# Designing a minibinder against the CS1 type fimbrial major subunit

The target is the CS1 type fimbrial major subunit.

Target sequence: MFKKFAIAVPMTLLALSSSMAFAAEESRTSINITAEIPSRSFHALPVNPDFGKDERMHYDVSSRSLTDVRGTFDVKHTNGSVGAYVVGGPTPLFNGDPAAIIPLTYTFNGKVLTATSQEVVGDEESNYGMRADLVITAGKVFDNHVGLYTANPVVMFDAIPRI

Starting binder sequence: SKEELKEEFARNFFQNVAYFASQREEGISEETEEDFRDAFRNMFRYYRKEGVTAEDIREVIESSLASLGFENEELREFLRKMFEEILEELDQ

Modelled complex:
């Protein structure tokens, strides 16, 4: 369920790492998604325009795991295919303590994203447009993973020209 | 804005440096280390293209390395050298 909760908390890297308050704070996430308006030749836009503004992973006590973040995108490119990547690579969840990193996996249209653009939607499918999901999955949570975790990934979509 | 972009870079960089450092502590292959280097090249190229200056990047590198509290000064110096090399590559 998406929440439109606009808490603009500037992320100073260490000042916001509080290990004492599990339930008192909301995570602030800035997702810098590039979007094109309204080009008939190329776009990659979230179906829900609020996606990326305040995404939360819920901790499930019984499974000791974090729930996925999922956003659906409308993707089209009439002159080629569509690529995607995460700027700087798969940005992890972090609370200020390097010993307590929780890795994240970014999967778009079933393809695991890296720092390097790769084709995620083929020429034929992108030509008439399609919907595909971005799914962000957390790694295993251990006993040392305590407190408020944040991630600020930038996911990019590229128009890959037909050769 | 320019300040928002620098803050975004700072957060993104800090999280990824912490990740790289944690993975190096566990032991990684030369191939995996090169993958991390390529990811940082991608990050620096992206933000330079968006308008973050080389001076701003150096400032963020220094503050990030100081904030992570590495016990091993050798690791801090290694990272500083690596990031400066990447930054200099982009100026060519």
């Amino acid at each position: 369920m998406f929440k439109k909760f606009a808490i603009a908390v500037p992320m100073t890297l260490l000042a916001l790492s509080s290990s004492m308050a599990f339930a008192a704070e909301e995570s602030r996430t800035s997702i810098n998604i590039t979007a094109e308006i309204p080009s008939r030749s190329f776009h990659a836009l979230p179906v829900n325009p609020d996606f990326g503004k305040d995404e939360r992973m819920h901790y499930d006590v019984s499974s000791r795991s974090l729930t996925d973040v999922r956003g659906t995108f409308d993707v089209k490119h009439t002159n080629g295919s569509v690529g995607a990547y995460v700027v700087g690579g798969p940005t992890p969840l972090f609370n200020g303590d390097p010993a307590a990193i929780i890795p994240l996996t970014y999967t778009f249209n079933g393809k695991v994203l890296t720092a390097t653009s790769q084709e995620v939607v083929g020429d034929e499918e992108s030509n008439y447009g399609m919907r595909a999901d971005l799914v962000i999955t957390a790694g295993k949570v251990f006993d040392n993973h305590v407190g408020l975790y944040t991630a600020n990934p930038v996911v990019m979509f590229d128009a890959i020209p037909r050769i | 804005s320019k300040e928002e972009l620098k803050e975004e870079f700072a957060r993104n960089f800090f999280q990824n440096v912490a990740y790289f450092a944690s993975q190096r502590e566990e032991g990684i292959s030369e191939e995996t280390e090169e993958d991390f280097r390529d990811a940082f090249r991608n990050m620096f190229r992206y933000y330079r293209k968006e308008g973050v200056t080389a001076e701003d990047i150096r400032e963020v590198i220094e503050s990030s390395l100081a904030s992570l509290g590495f016990e091993n000064e050798e690791l801090r110096e290694f990272l500083r050298k690596m990031f400066e090399e990447i930054l200099e590559e982009l100026d060519q």

All structures and binding effects described here come from computation, and none has been measured.

## Step 1: A39T

A39T, in the binder's second helix, is predicted to diminish binding sharply. The original alanine rests against target G88, a loop residue with no side chain, so the helix lies close to the target's backbone. With threonine, no reliable complex emerges. Its branched side chain probably needs more room than this spot offers.

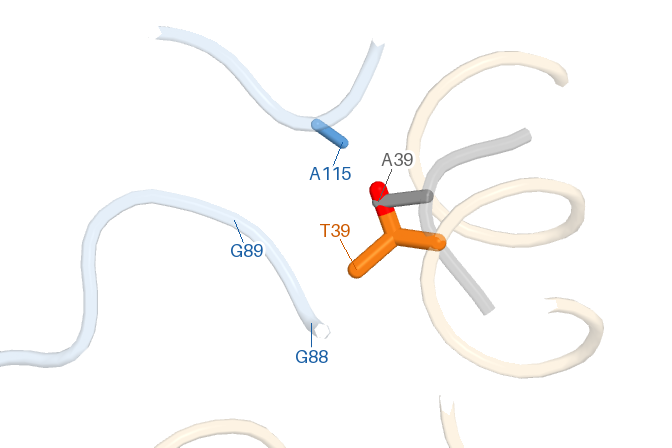
A39T near target G88, G89 and A115, with the old side chain in gray, the new one in orange and target residues in blue. These views use one predicted model apiece and draw its polar contacts as dashes; the text goes by what most predictions agree on, which may be fewer bonds.

## Step 2: F14G

With F14G in the first helix, predicted affinity increases. The phenylalanine leans on target F94, while glycine makes no lasting contact. Elsewhere, binder Q15 and F70 gain contact with target N152 and P98 respectively, and binder N42 loses some with target A115. Removing the ring may let its neighbors settle closer, though the contacts alone do not establish why. F14G joins the parent sequence, the design on which the next substitution is made.

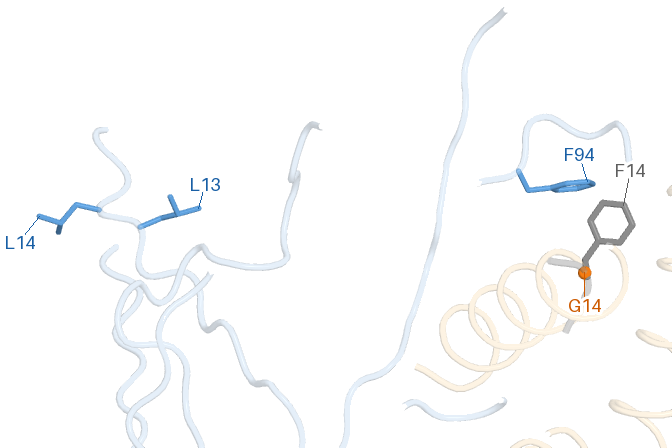
F14G with target L13, L14 and F94.

## Step 3: Y46K

Y46K makes a much poorer predicted binder. From the second helix, the tyrosine covers a hydrophobic patch formed by target V87, V154 and the strand residue M156. The lysine variant finds no dependable binding position, plausibly because it trades a broad ring for a flexible chain whose charge is costly to bury.

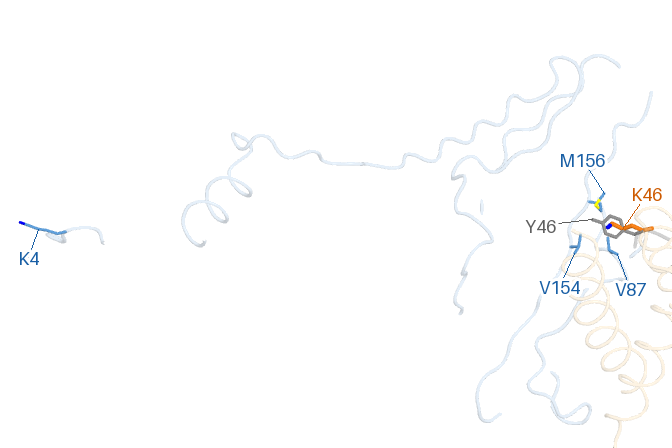
Y46K with target K4, V87, V154 and M156.

## Step 4: Y46Q

Predicted affinity falls steeply with Y46Q. Glutamine is uncharged, yet it too leaves the complex poorly defined in place of tyrosine's contacts with target V87, V154 and M156. Charge therefore seems not to be the whole story, and the patch likely needs a large nonpolar face.

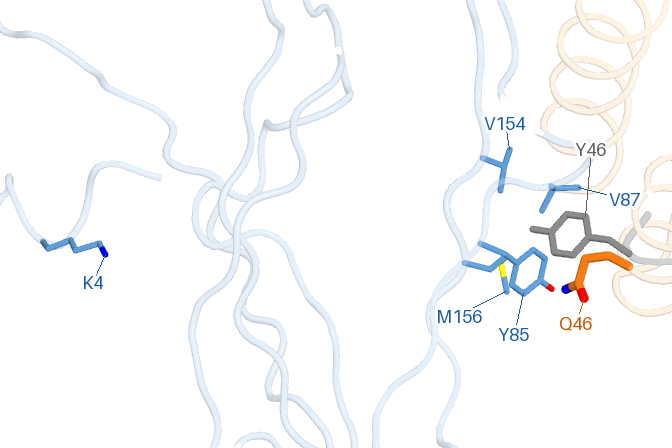
Y46Q with target K4, Y85, V87, V154 and M156.

## Step 5: R11Y/N42E

R11Y/N42E, one substitution in each helix, is predicted to diminish binding greatly. In the parent sequence, R11 lies against target N152, while N42 touches target Y85 and hydrogen-bonds to the backbone of G88 and A115. The variant has no convincing bound arrangement. Glutamate cannot donate hydrogen bonds as asparagine does, and tyrosine is more rigid than arginine, so either could be responsible.

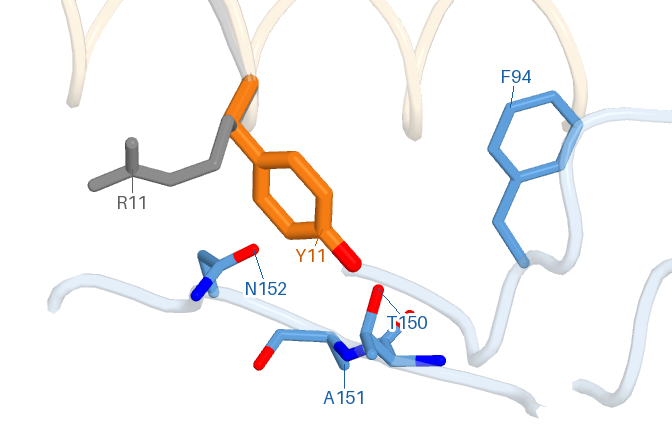
R11Y, with the variant laid onto the earlier design's pose, near target F94, T150, A151 and N152.

## Step 6: Q15Y/N16T

The first-helix pair Q15Y/N16T gives a far poorer predicted binder. Binder Q15 nestles among target T91, F94, A151 and N152, hydrogen-bonding to the backbone and side chain of N152. Binder N16 hydrogen-bonds to target T91. With both amides gone, the binder cannot be placed reliably. A bulky ring and a shorter, branched side chain probably cannot reproduce this polar network, though their separate effects are unknown.

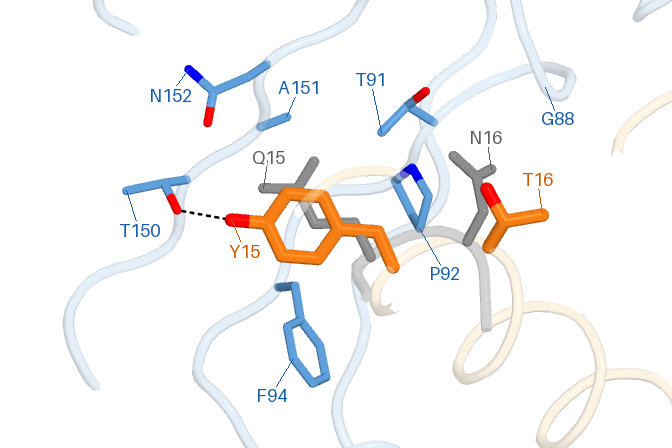
Q15Y/N16T with target G88, T91, F94, A151 and N152.

## Step 7: N42M

Predicted affinity decreases with N42M. Methionine keeps this second-helix position in touch with target Y85 and adds nonpolar contact with A115, but it gives up asparagine's hydrogen bonds to the backbone of target G88 and A115. In this parent sequence, the added contact apparently does not make up for them.

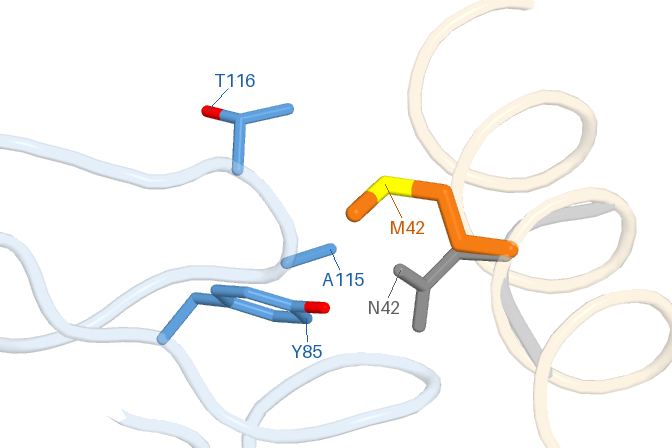
N42M, with the old binder laid onto the new pose, near target Y85, A115 and T116.

## Step 8: Q15K/A18V

Q15K/A18V, both in the first helix, is predicted to diminish binding severely. Binder Q15 supplies the hydrogen bonds to target N152, and binder A18 fits against target F94, P98 and I101. No trustworthy complex forms with the pair. Lysine lacks glutamine's ability to both donate and accept hydrogen bonds, and valine may crowd the space alanine fills. Either could explain the loss.

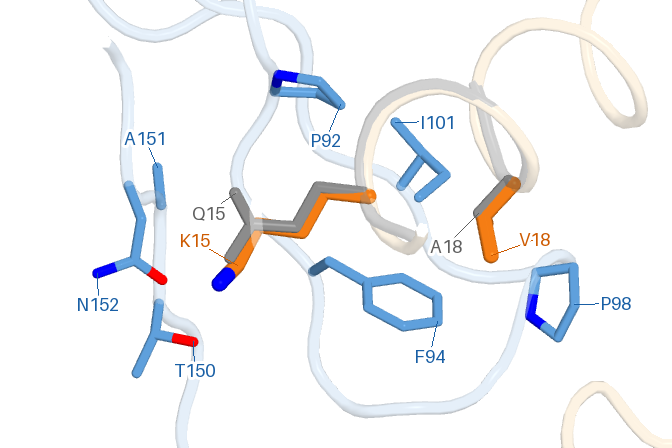
Q15K/A18V, with the variant laid onto the earlier design's pose, near target F94, P98, I101 and N152.

## Step 9: Y19L/E50D

Y19L/E50D is a much poorer predicted binder. In the first helix, Y19 spans target P92 and P103, whereas leucine touches P90 and P92. Binder S22 gains contact with target I101, but the binder's loop residues L68 and F70 lose target F94 and P98 respectively. Position 50, in the second helix, has no persistent target contact with either side chain. Aromatic rings stack well on prolines, so losing the tyrosine is the likelier cause, although it is not tested alone.

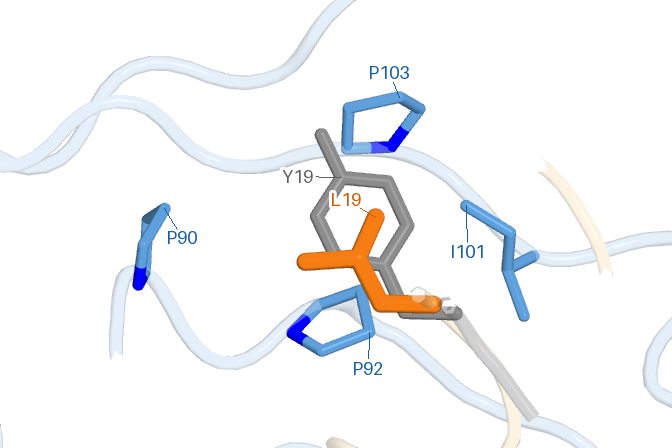
Y19L with target P90, P92, I101 and P103.

## Step 10: A18M

A18M brings a large decrease in predicted affinity. Alanine's methyl group sits against target F94, P98 and I101, and with methionine the binding position becomes uncertain. These hydrophobic surroundings might seem to invite a bigger side chain, but the result suggests there is little room, consistent with the valine in step 8.

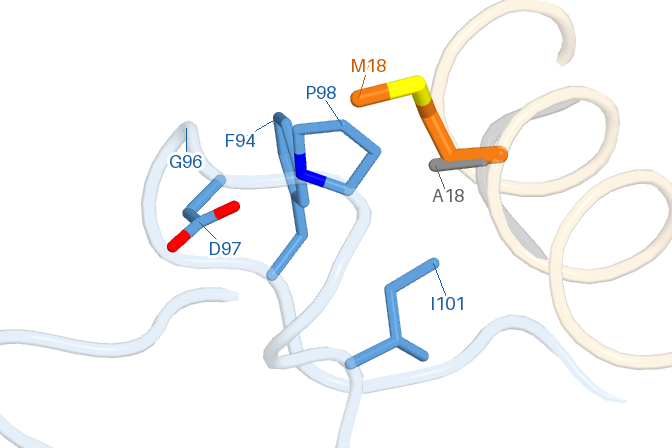
A18M with target F94, G96, D97, P98 and I101.

## Step 11: Y19F/S22E

For Y19F/S22E in the first helix, predicted affinity drops markedly. Binder Y19 lies on target P92 and P103, while S22 only grazes target P98 and I101. The variant yields no credible complex. Phenylalanine retains the ring, so the trouble may be the missing hydroxyl, or a larger, charged glutamate beside nonpolar target residues. This step cannot separate the two.

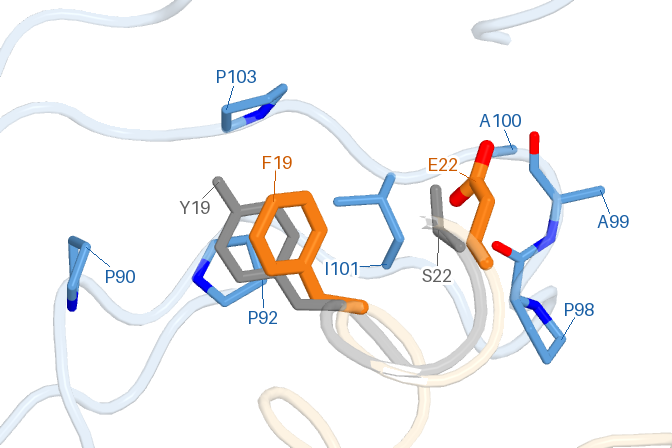
Y19F/S22E, with the variant laid onto the earlier design's pose, near target P92, P98, I101 and P103.

## Step 12: N12S/Y46F

N12S/Y46F is predicted to boost binding. In the first helix, serine preserves asparagine's hydrogen bond to the backbone of target N152. In the second, phenylalanine stays on target V87 and M156 but leaves V154. Binder F70 also loses target P98. The contacts do not explain the gain, although a ring without a hydroxyl may suit the hydrophobic patch. Both substitutions enter the parent sequence, and neither can be credited alone.

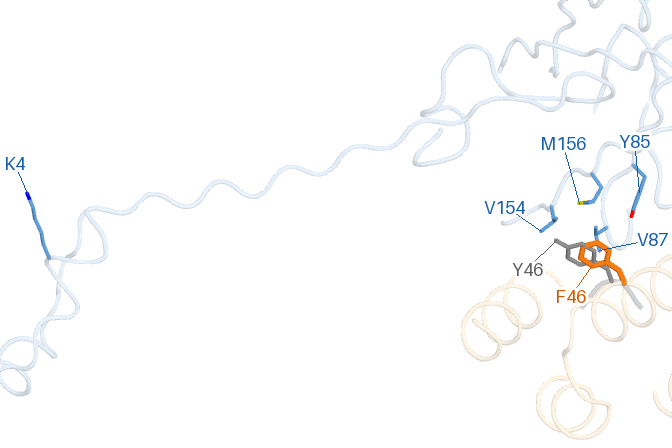
Y46F with target K4, Y85, V87, V154 and M156.

## Step 13: R11K/N42L

R11K/N42L makes a better predicted binder. Lysine lies against target N152 as arginine does. In this parent sequence, N42 only brushes target A115 and T116, and leucine makes firmer contact with A115. Binder S12 also gains a hydrogen bond to target T91.

Unlike methionine in step 7, leucine replaces an asparagine that has already lost its hydrogen bonds, which may make a nonpolar side chain more affordable. R11K could also contribute, and both are carried forward.

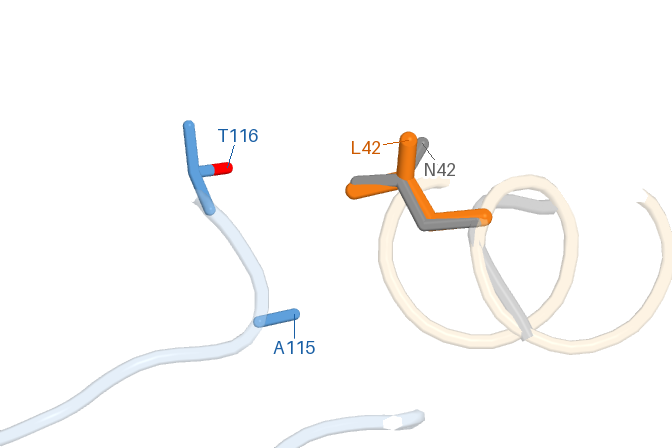
N42L with target A115 and T116.

## Step 14: S12K/Y47W

With S12K/Y47W, predicted affinity decreases substantially. Binder S12 hydrogen-bonds to target T91 and the backbone of N152, while Y47, in the second helix, rests on target V87. The variant cannot be positioned with confidence. Both replacements are larger, so crowding is plausible at either site, and lysine is probably too long to reproduce serine's close hydrogen bonds.

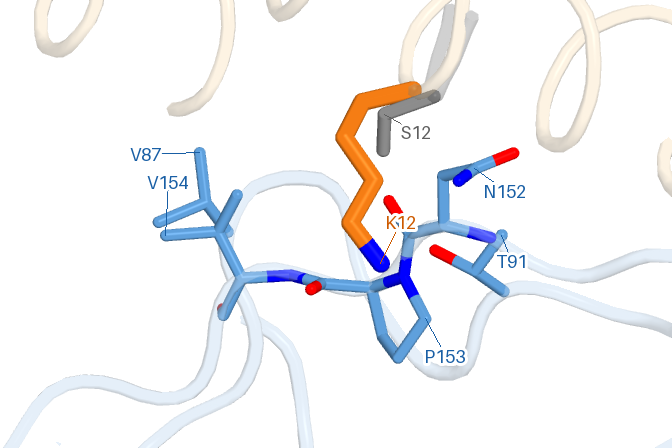
S12K, with the variant laid onto the earlier design's pose, near target V87, T91, N152 and V154.

## Step 15: M43A/F46Y

M43A/F46Y, in the second helix, is predicted to diminish binding. Methionine covers target V87 and G88, which alanine can scarcely reach, while tyrosine keeps phenylalanine's contacts with target V87 and M156. Binder S12 loses its hydrogen bonds to target T91 and N152, and binder N16 loses its bond to the backbone of target G88. Shortening M43 may loosen the fit across both helices, but the restored hydroxyl could also play a part.

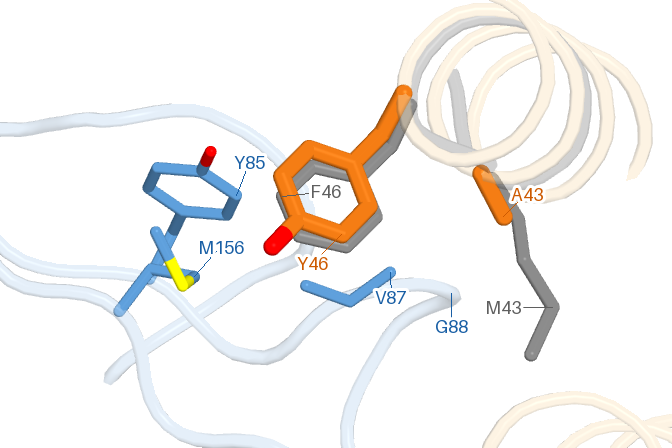
M43A/F46Y with target Y85, V87, G88 and M156.

## The final design and what the target wants

The best design comes from step 13 and carries R11K/N12S/F14G/N42L/Y46F. It is a far better predicted binder than the starting sequence, with a confidently modelled interface.

Final binder sequence: SKEELKEEFAKSFGQNVAYFASQREEGISEETEEDFRDAFRLMFRFYRKEGVTAEDIREVIESSLASLGFENEELREFLRKMFEEILEELDQ

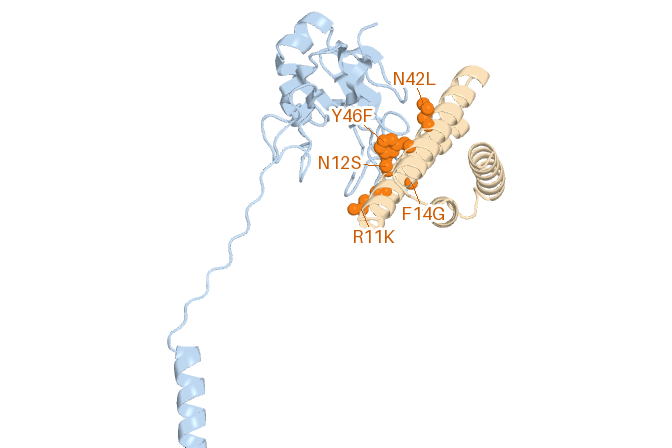
The final complex, with the target in pale blue, the binder in pale orange and side chains that differ from the start as orange spheres.

The predictions favor a binder that fits closely against the target's loops. On the first helix, S12, Q15 and N16 provide compact polar groups that hydrogen-bond to target G88, T91, T150 and N152. Next to them, a small A18 meets target F94 and P98, and Y19 lays its ring across target P92, I101 and P103. Position 14 does better as glycine than as phenylalanine, and position 11 accommodates a long, flexible lysine.

On the second helix, the predictions favor mostly nonpolar side chains: a small A39 against target G88, M43 over V87 and G88, and an aromatic ring at position 46 on V87 and M156. Leucine at position 42 fits against target A115, though its support comes only from a paired substitution.

The clearest things to avoid are added bulk at binder positions 18 and 39, and lysine or glutamine in place of the ring at 46. Paired substitutions also argue, less directly, against replacing Q15, N16 or Y19, lengthening S12 or shortening M43.